# Reading a nanobody interface on BolA-like ATP binding protein, mutation by mutation

Target, BolA-like ATP binding protein from Fokinia (possibly one domain of it): MKKRMTEALLQRFPDAVLSIQEIACDEMHYHISIQTAEFVGKTLLEQHKMVYCTIGEYVGNEVHAVKIKTASPSY

Starting nanobody, numbered sequentially along the chain: QVQLQESGGGLVQAGGSLRLSCAASGSVYALLYSGWYRQAPGKQRELLASINVLDQTYYADSVKDRFTISRDNAKNTVYLQINSLKPEDTAVYYCNSDIAPGESTMEEYWGQGTQVTVSS

Computed backbone of the complex, before any changes:
């Protein structure tokens, strides 16, 4: 599951600096950290929506709980 | 100044129902992720249901079809409807949310817990 989310996120955000960590070794709980230039000028709410939209087909079927931290790149 | 407060717990007979509420107060811009957990004495805390900012939901197999999570963004409140309750559902139920107090920051919050007791 981690690999599939990684592939989906990198396809949507090709410049992303991405980290996905399984928290409980149960394939249920994941923390995602993602940094991409596409977040520049976006609110935190918009950034989170963009990420969940990308991985949404996995939630409730194969991925049970996903917490997200988003960041914009520093220049 | 952001606080989460659970309510709606209590004593109920087997087969009964309760609606738990988790209200976020203070400066709340958005609820980015919310989850309901429970912990019975001597057991580990377990995730029961979650809802994200797109209203995508998850349910643990042990409660699927009996529990429903929902969110009212106007009231900054997350609900857990818990139906067909069994004695093994007896636990303290906790609300957890990732809350943005403003447009650029987020922090994790936990409520104090609400007791649900199911009698046979």
């Amino acid at each position: 599951m981690k690999k599939r989310m990684t592939e989906a996120l990198l396809q949507r955000f090709p410049d992303a600096v991405l980290s996905i960590q399984e928290i409980a070794c149960d394939e249920m709980h994941y923390h995602i950290s993602i940094q991409t230039a596409e977040f520049v000028g976006k609110t935190l709410l918009e950034q989170h929506k963009m990420v969940y939209c990308t991985i949404g087909e996995y939630v409730g079927n194969e991925v049970h709980a996903v917490k997200i931290k988003t960041a914009s790149p520093s220049y | 100044q952001v606080q989460l407060q659970e309510s709606g717990g209590g004593l109920v007979q087997a087969g009964g129902s309760l609606r738990l509420s988790c209200a976020a107060s203070g400066s709340v811009y958005a609820l980015l992720y919310s989850g309901w957990y429970r912990q019975a004495p001597g057991k580990q805390r377990e995730l029961l249901a979650s809802i994200n900012v797109l209203d995508q939901t998850y349910y643990a197999d042990s409660v699927k079809d009996r529990f429903t999570i929902s969110r009212d963004n106007a009231k900054n409140t997350v609900y857990l409807q818990i139906n067909s309750l069994k004695p093994e559902d007896t636990a303290v139920y906790y609300c957890n949310s990732d809350i943005a107090p403003g447009e650029s920051t987020m922090e994790e919050y936990w409520g104090q817990g609400t007791q649900v007791t199911v009698s046979s």

All structures and outcomes here are computed, not measured: each effect reflects how a structure prediction model rates the interface.

## 1. D98E + M106T

Q: The parent sequence is the starting nanobody. Both mutations fall in CDR3. D98 forms a salt bridge with target K67, while M106 only grazes target L44, H48 and I68. What happens when both change?

A: Computed binding is essentially unchanged, so the parent sequence stays. E98 now forms its salt bridge with target K69, and T106 sits against L44 and hydrogen bonds with K69, partly through its backbone. Glutamate keeps the negative charge of aspartate, which probably explains why another lysine can serve as partner.

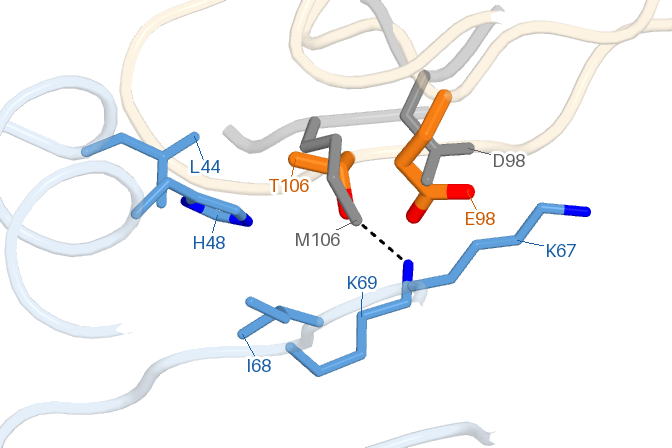
Close-up of M106T and D98E with target residues L44, H48, K67, I68 and K69; the old side chain is gray, the new one orange and the target's residues blue. Only one of the repeated predictions is pictured each time, with dashes for its possible hydrogen bonds; a bond that most other predictions lack is treated as absent in the text.

## 2. T105V

Q: Binder T105, in CDR3, lightly brushes target L44. How does valine compare here?

A: The calculation neither favors nor disfavors it, and the parent sequence is kept. V105 brushes L44 just as lightly, though binder L32 loses its own contact with L44. A side chain with so little contact probably has little to gain or lose from the switch.

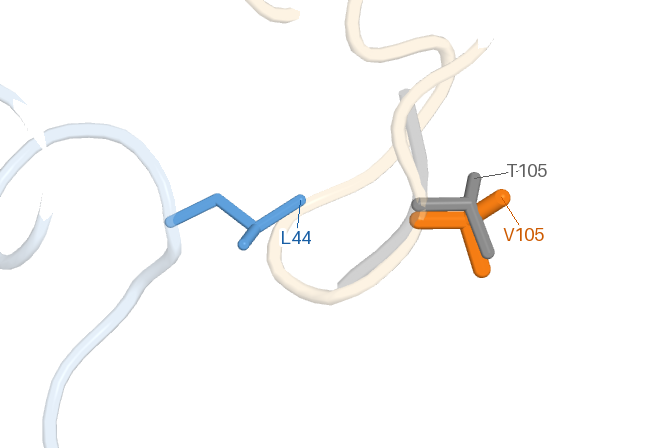
Close-up of T105V with target residue L44.

## 3. L32Y + L54F + D98N

Q: In CDR1, binder L32 nestles against target L44, L45 and H48. In CDR2, L54 covers K49, Y52 and C53. In CDR3, D98 pairs with K67. What follows from changing all three?

A: Computed binding goes down sharply, and the parent sequence stays. The model no longer places the complex reliably, so there are no new contacts to interpret. Asparagine has no charge to offer K67, which may contribute, but the three mutations cannot be separated.

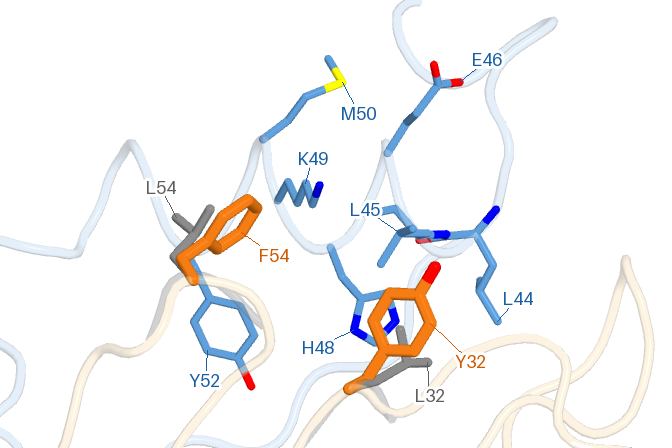
Close-up of L32Y and L54F, laid onto the earlier design's pose, with target residues L44, L45, E46, H48, K49, M50 and Y52.

## 4. Y33P + E108D

Q: Binder Y33, in CDR1, lies against target V66 and K67. E108, in CDR3, forms a salt bridge with K67. Can proline and the shorter aspartate stand in for them?

A: The modelled interaction gets weaker, and the parent sequence is retained. No trustworthy arrangement of the complex emerges, so the contacts cannot say why. Proline does remove the aromatic ring from position 33, a plausible cost, while aspartate at least preserves the charge at 108.

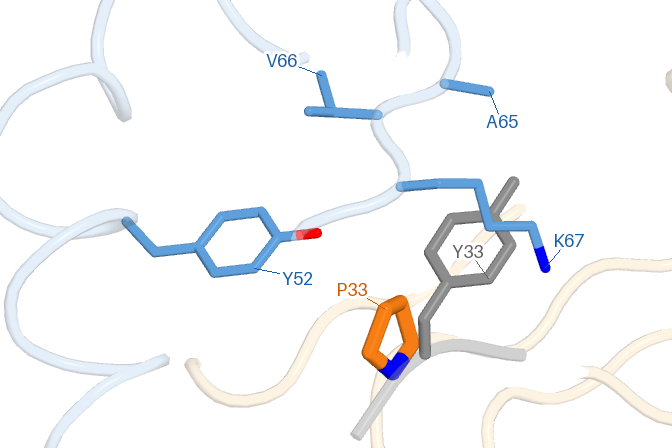
Close-up of Y33P with target residues Y52, A65, V66 and K67.

## 5. Y29F + Y33W + G102T

Q: In CDR1, binder Y29 skims target T43 and L45, and Y33 lies against V66 and K67. In CDR3, G102 has no lasting contact with the target. What does this trio do?

A: The trio is favored by the calculation and becomes the parent sequence. F29 now sits firmly against T43 and L45, W33 rests on A65 and K67, and T102 still has no lasting contact. Phenylalanine is less polar than tyrosine, which may suit L45, but nothing here shows which mutation matters most.

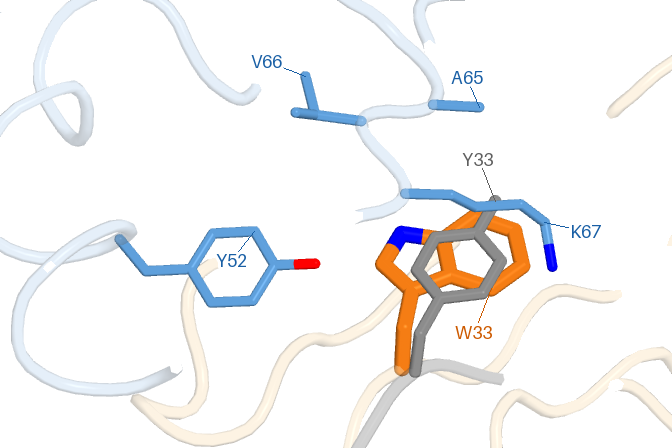
Close-up of Y33W with target residues Y52, A65, V66 and K67.

## 6. F29L + V53I + L54Q

Q: Binder F29 in CDR1 touches target T43 and L45. In CDR2, V53 spans L45, H48, K49 and Y52, and L54 covers K49, Y52 and C53. What if all three are replaced?

A: The modelled interaction gets much weaker, so the parent sequence stands. L29 loses its lasting contacts, I53 keeps only L45 and Y52, and Q54 keeps only Y52. Polar glutamine is probably a poorer cover for this surface than leucine, though the drop belongs to the whole set.

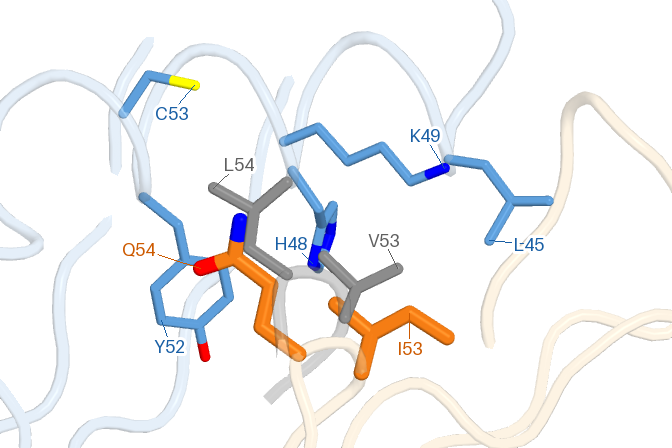
Close-up of V53I and L54Q with target residues L45, H48, K49, Y52 and C53.

## 7. E103V

Q: Binder E103, in CDR3, rests on target T43, and its backbone hydrogen bonds with the backbone of L44. What does a valine side chain change?

A: Very little: computed binding holds level, and the parent sequence does not change. V103 keeps both the contact with T43 and the backbone bond to L44. Glutamate's charge has no salt bridge in the model, so losing it probably costs little.

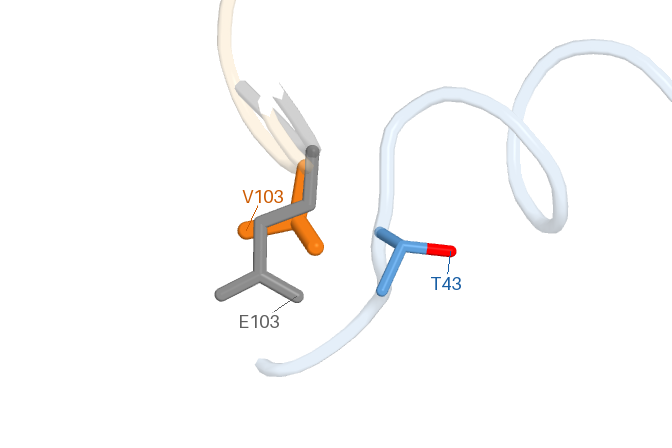
Close-up of E103V with target residue T43.

## 8. S50N + E103P

Q: In CDR2, the side chain of binder S50 hydrogen bonds to the backbone of target H64. E103 is again the CDR3 residue beside T43, bonded through its backbone to L44. What do asparagine and proline do together?

A: Computed binding goes up, and this pair enters the parent sequence. Yet the listed contacts are the same: N50 still bonds to the backbone of H64, and P103 still meets T43 and L44. Asparagine is polar like serine, which fits the preserved bond, but the contacts do not explain the gain or divide it between the two.

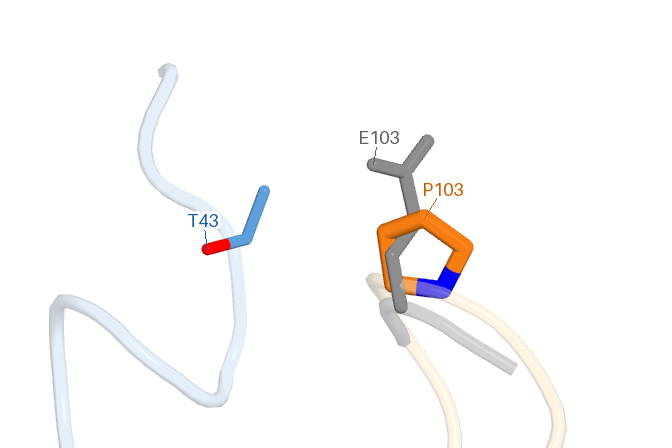
Close-up of E103P with target residue T43.

## 9. L32Q + Y58K + S104G

Q: Binder L32 in CDR1 sits among target L44, L45 and H48. Y58 in CDR2 rests on H64 and hydrogen bonds to it. S104 in CDR3 just reaches L44. How does the set fare?

A: It is strongly disfavored by the calculation, and the parent sequence is kept. The predicted complex is too uncertain to read contacts from. Putting polar glutamine among leucines is one likely problem, but the other two mutations may share the blame.

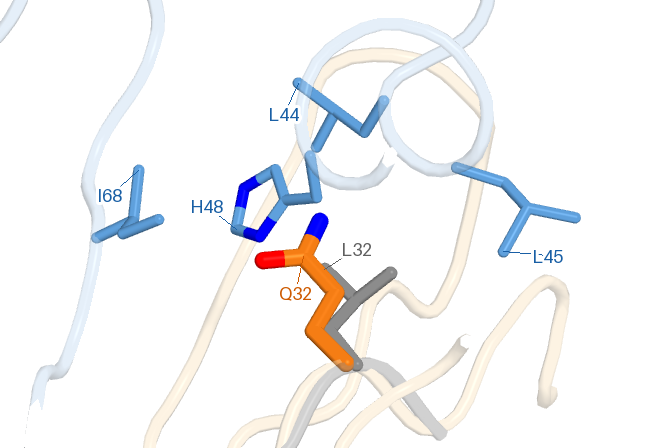
Close-up of L32Q, laid onto the earlier design's pose, with target residues L44, L45, H48 and I68.

## 10. W33Y + T105E

Q: Binder W33, in CDR1, lies against target K67, and T105, in CDR3, grazes L44. What happens when 33 returns to tyrosine and 105 becomes glutamate?

A: No real difference appears in computed binding, and the parent sequence remains. Y33 still lies against K67, and E105 still grazes L44. Tyrosine and tryptophan are both large and aromatic, which probably makes them close substitutes here.

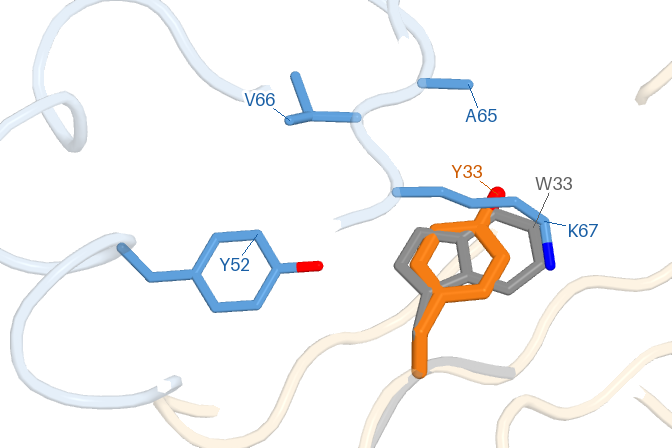
Close-up of W33Y with target residues Y52, A65, V66 and K67.

## 11. V53R

Q: Binder V53, in CDR2, is in contact with target L45, H48, K49 and Y52. What does arginine do in its place, with nothing else altered?

A: Computed binding falls steeply, and the parent sequence stays. The model finds no dependable placement for the complex. Arginine is large and positively charged, and the neighboring K49 is positive too, so repulsion is a reasonable suspect.

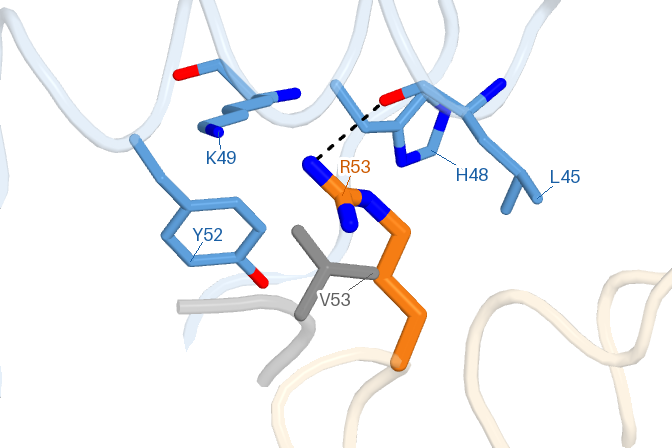
Close-up of V53R with target residues L45, H48, K49 and Y52.

## 12. V53L + D98T + P103A

Q: Binder V53 in CDR2 touches target L45, H48, K49 and Y52. In CDR3, D98 rests on K67 and forms a salt bridge with it, while P103 meets T43 and bonds through its backbone to L44. What becomes of these contacts?

A: The modelled interaction weakens greatly, leaving the parent sequence in place. L53 and A103 keep the contacts of the residues they replace, but T98 has no lasting contact. Elsewhere, F29 loses L45 and L32 loses L44. Threonine cannot form a salt bridge with K67, a likely part of the loss, although no mutation is tested alone.

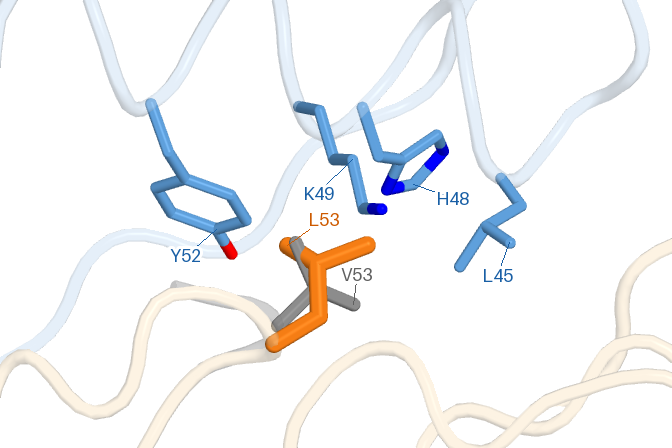
Close-up of V53L with target residues L45, H48, K49 and Y52.

## 13. N52K + M106E

Q: Binder N52, in CDR2, rests on target Y52, and M106, in CDR3, rests on K69. What do these two charged replacements bring?

A: They are heavily disfavored by the calculation, and the parent sequence holds. K52 touches Y52 and V59, and E106 touches L44 and forms a salt bridge with K69. However, F29 loses L45, and N50 and Y58 lose their hydrogen bonds to H64. The new charge pair apparently does not make up for those losses.

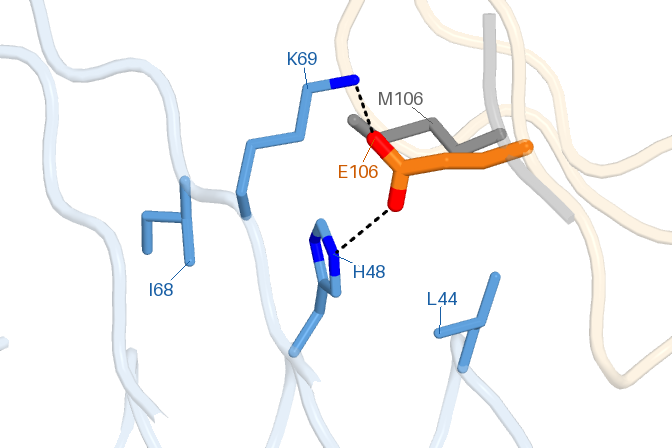
Close-up of M106E with target residues L44, H48, I68 and K69.

## 14. N50F + Y58W

Q: Both mutations are in CDR2. The side chain of binder N50 hydrogen bonds to the backbone of target H64, while Y58 rests on H64 and hydrogen bonds to it. Do larger aromatic side chains help?

A: Computed binding goes down, and the parent sequence is unchanged. F50 lies against V59, H64 and A65, and W58 meets G60 and H64, keeping a hydrogen bond to H64. Phenylalanine's side chain cannot hydrogen bond as asparagine's does, which may outweigh the added contact.

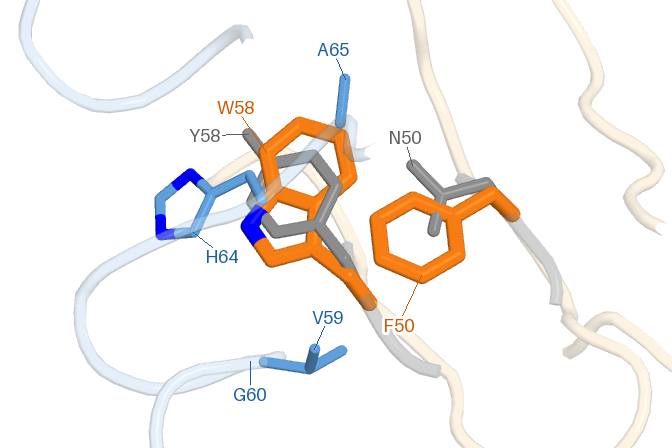
Close-up of Y58W and N50F with target residues V59, G60, H64 and A65.

## 15. L32P + N50K + D98M

Q: Binder L32 in CDR1 contacts target L44, L45 and H48. N50 in CDR2 bonds to the backbone of H64, and D98 in CDR3 holds K67 by a salt bridge. What if all three go?

A: The modelled interaction becomes much weaker, and the parent sequence persists. Again the complex has no reliable predicted arrangement. Methionine carries no charge to pair with K67, a probable handicap, but the shares of the three cannot be told apart.

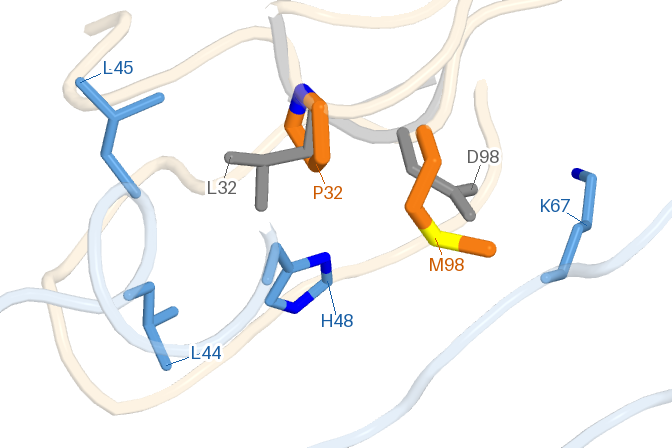
Close-up of L32P and D98M, laid onto the earlier design's pose, with target residues L44, L45, H48 and K67.

## 16. Y58G

Q: Binder Y58, in CDR2, rests on target H64 and hydrogen bonds to it. What if the side chain is removed altogether, leaving glycine?

A: This is favored by the calculation, and Y58G joins the parent sequence. G58 only skims G60 and H64, but Q56 now rests on V59 and D61 hydrogen bonds to H64, while D98 keeps its salt bridge but less of its other contact with K67. Losing the bulky ring possibly lets these neighbors come closer.

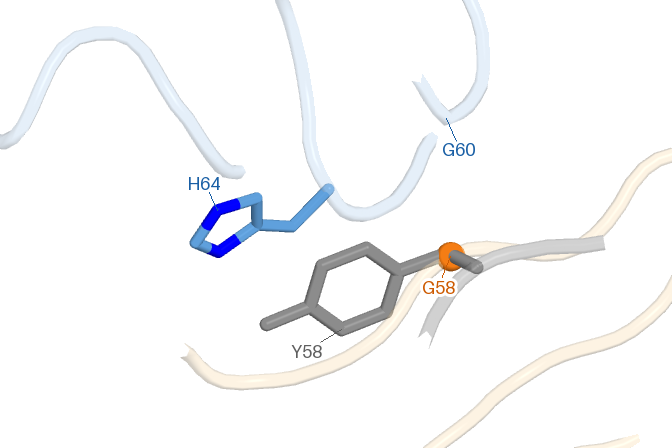
Close-up of Y58G with target residues G60 and H64.

## 17. L32D

Q: Binder L32, in CDR1, is surrounded by target L44, L45 and H48. How does aspartate do as the only mutation?

A: Computed binding drops severely, and the parent sequence stays. D32 still touches L45 and H48 and gains a hydrogen bond to H48. M106 picks up L44, but F29 loses T43 and L45, and V53 loses H48. A charged side chain is probably a poor match for leucines, and one hydrogen bond does not compensate.

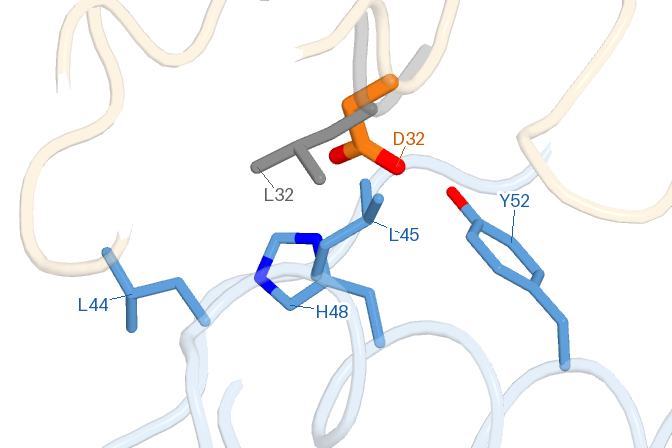
Close-up of L32D with target residues L44, L45, H48 and Y52.

## 18. A30Y + L32H + V53F

Q: In CDR1, binder A30 sits on target L45, and L32 contacts L44, L45 and H48. In CDR2, V53 reaches L45, H48, K49 and Y52. What do three ring-bearing replacements do?

A: They are disfavored by a wide margin, and the parent sequence stands. The model cannot settle on a pose. All three side chains are bulkier than the originals, so crowding is plausible, though unproven.

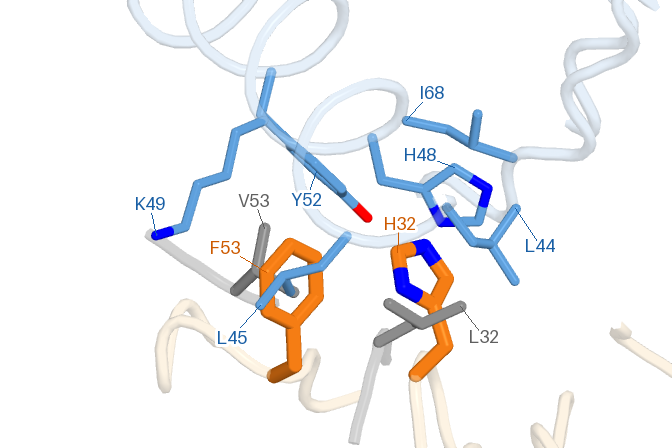
Close-up of V53F and L32H with target residues L44, L45, H48, K49, Y52 and I68.

## The best design

The overall best is the parent sequence from trial 16, which carries Y29F + Y33W + S50N + Y58G + G102T + E103P. Its computed binding is far stronger than the starting nanobody's, and its predicted interface is moderately confident.

Final nanobody: QVQLQESGGGLVQAGGSLRLSCAASGSVFALLWSGWYRQAPGKQRELLANINVLDQTGYADSVKDRFTISRDNAKNTVYLQINSLKPEDTAVYYCNSDIAPTPSTMEEYWGQGTQVTVSS

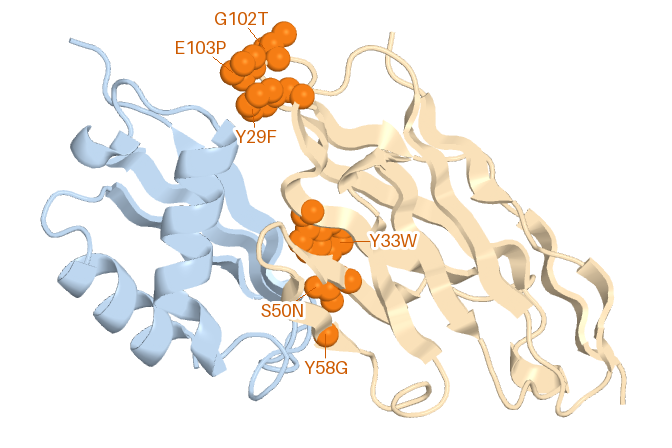
The whole final complex, with the target pale blue, the binder pale orange and the side chains that differ from the start shown as orange spheres.

## What this target wants from a binder

The predictions favor a compact, greasy patch against the target's helix residues L44, L45, H48, K49, Y52 and C53. Binder L32, V53 and L54 carry it, with F29 and A30 beside them. Position 32 is the strictest: tyrosine, glutamine, proline, aspartate and histidine all accompany sharp drops, and aspartate does so alone. At 53, arginine fails alone in the calculation, while isoleucine, leucine and phenylalanine appear only in losing combinations. The same holds for phenylalanine and glutamine at 54.

Against the target's lysines K67 and K69, the predictions favor acids at 98 and 108. Glutamate at 98 is tolerated alongside M106T, whereas uncharged asparagine, threonine and methionine occur only in sets that fall sharply. At 33, tyrosine and tryptophan both seem to serve; proline is best avoided, though it was tested only with E108D.

Near target H64, a small polar side chain at 50 looks suitable, while phenylalanine and lysine there appear only in weaker combinations. At 58, glycine improves computed binding alone, so bulk is not needed.

Position 103 holds its backbone bond to L44 with glutamate, valine, proline or alanine, so its side chain may matter less. Position 105 seems equally forgiving. Finally, new contacts are no guarantee: N52K + M106E adds a salt bridge and N50F + Y58W adds aromatic contact, yet both lower computed binding.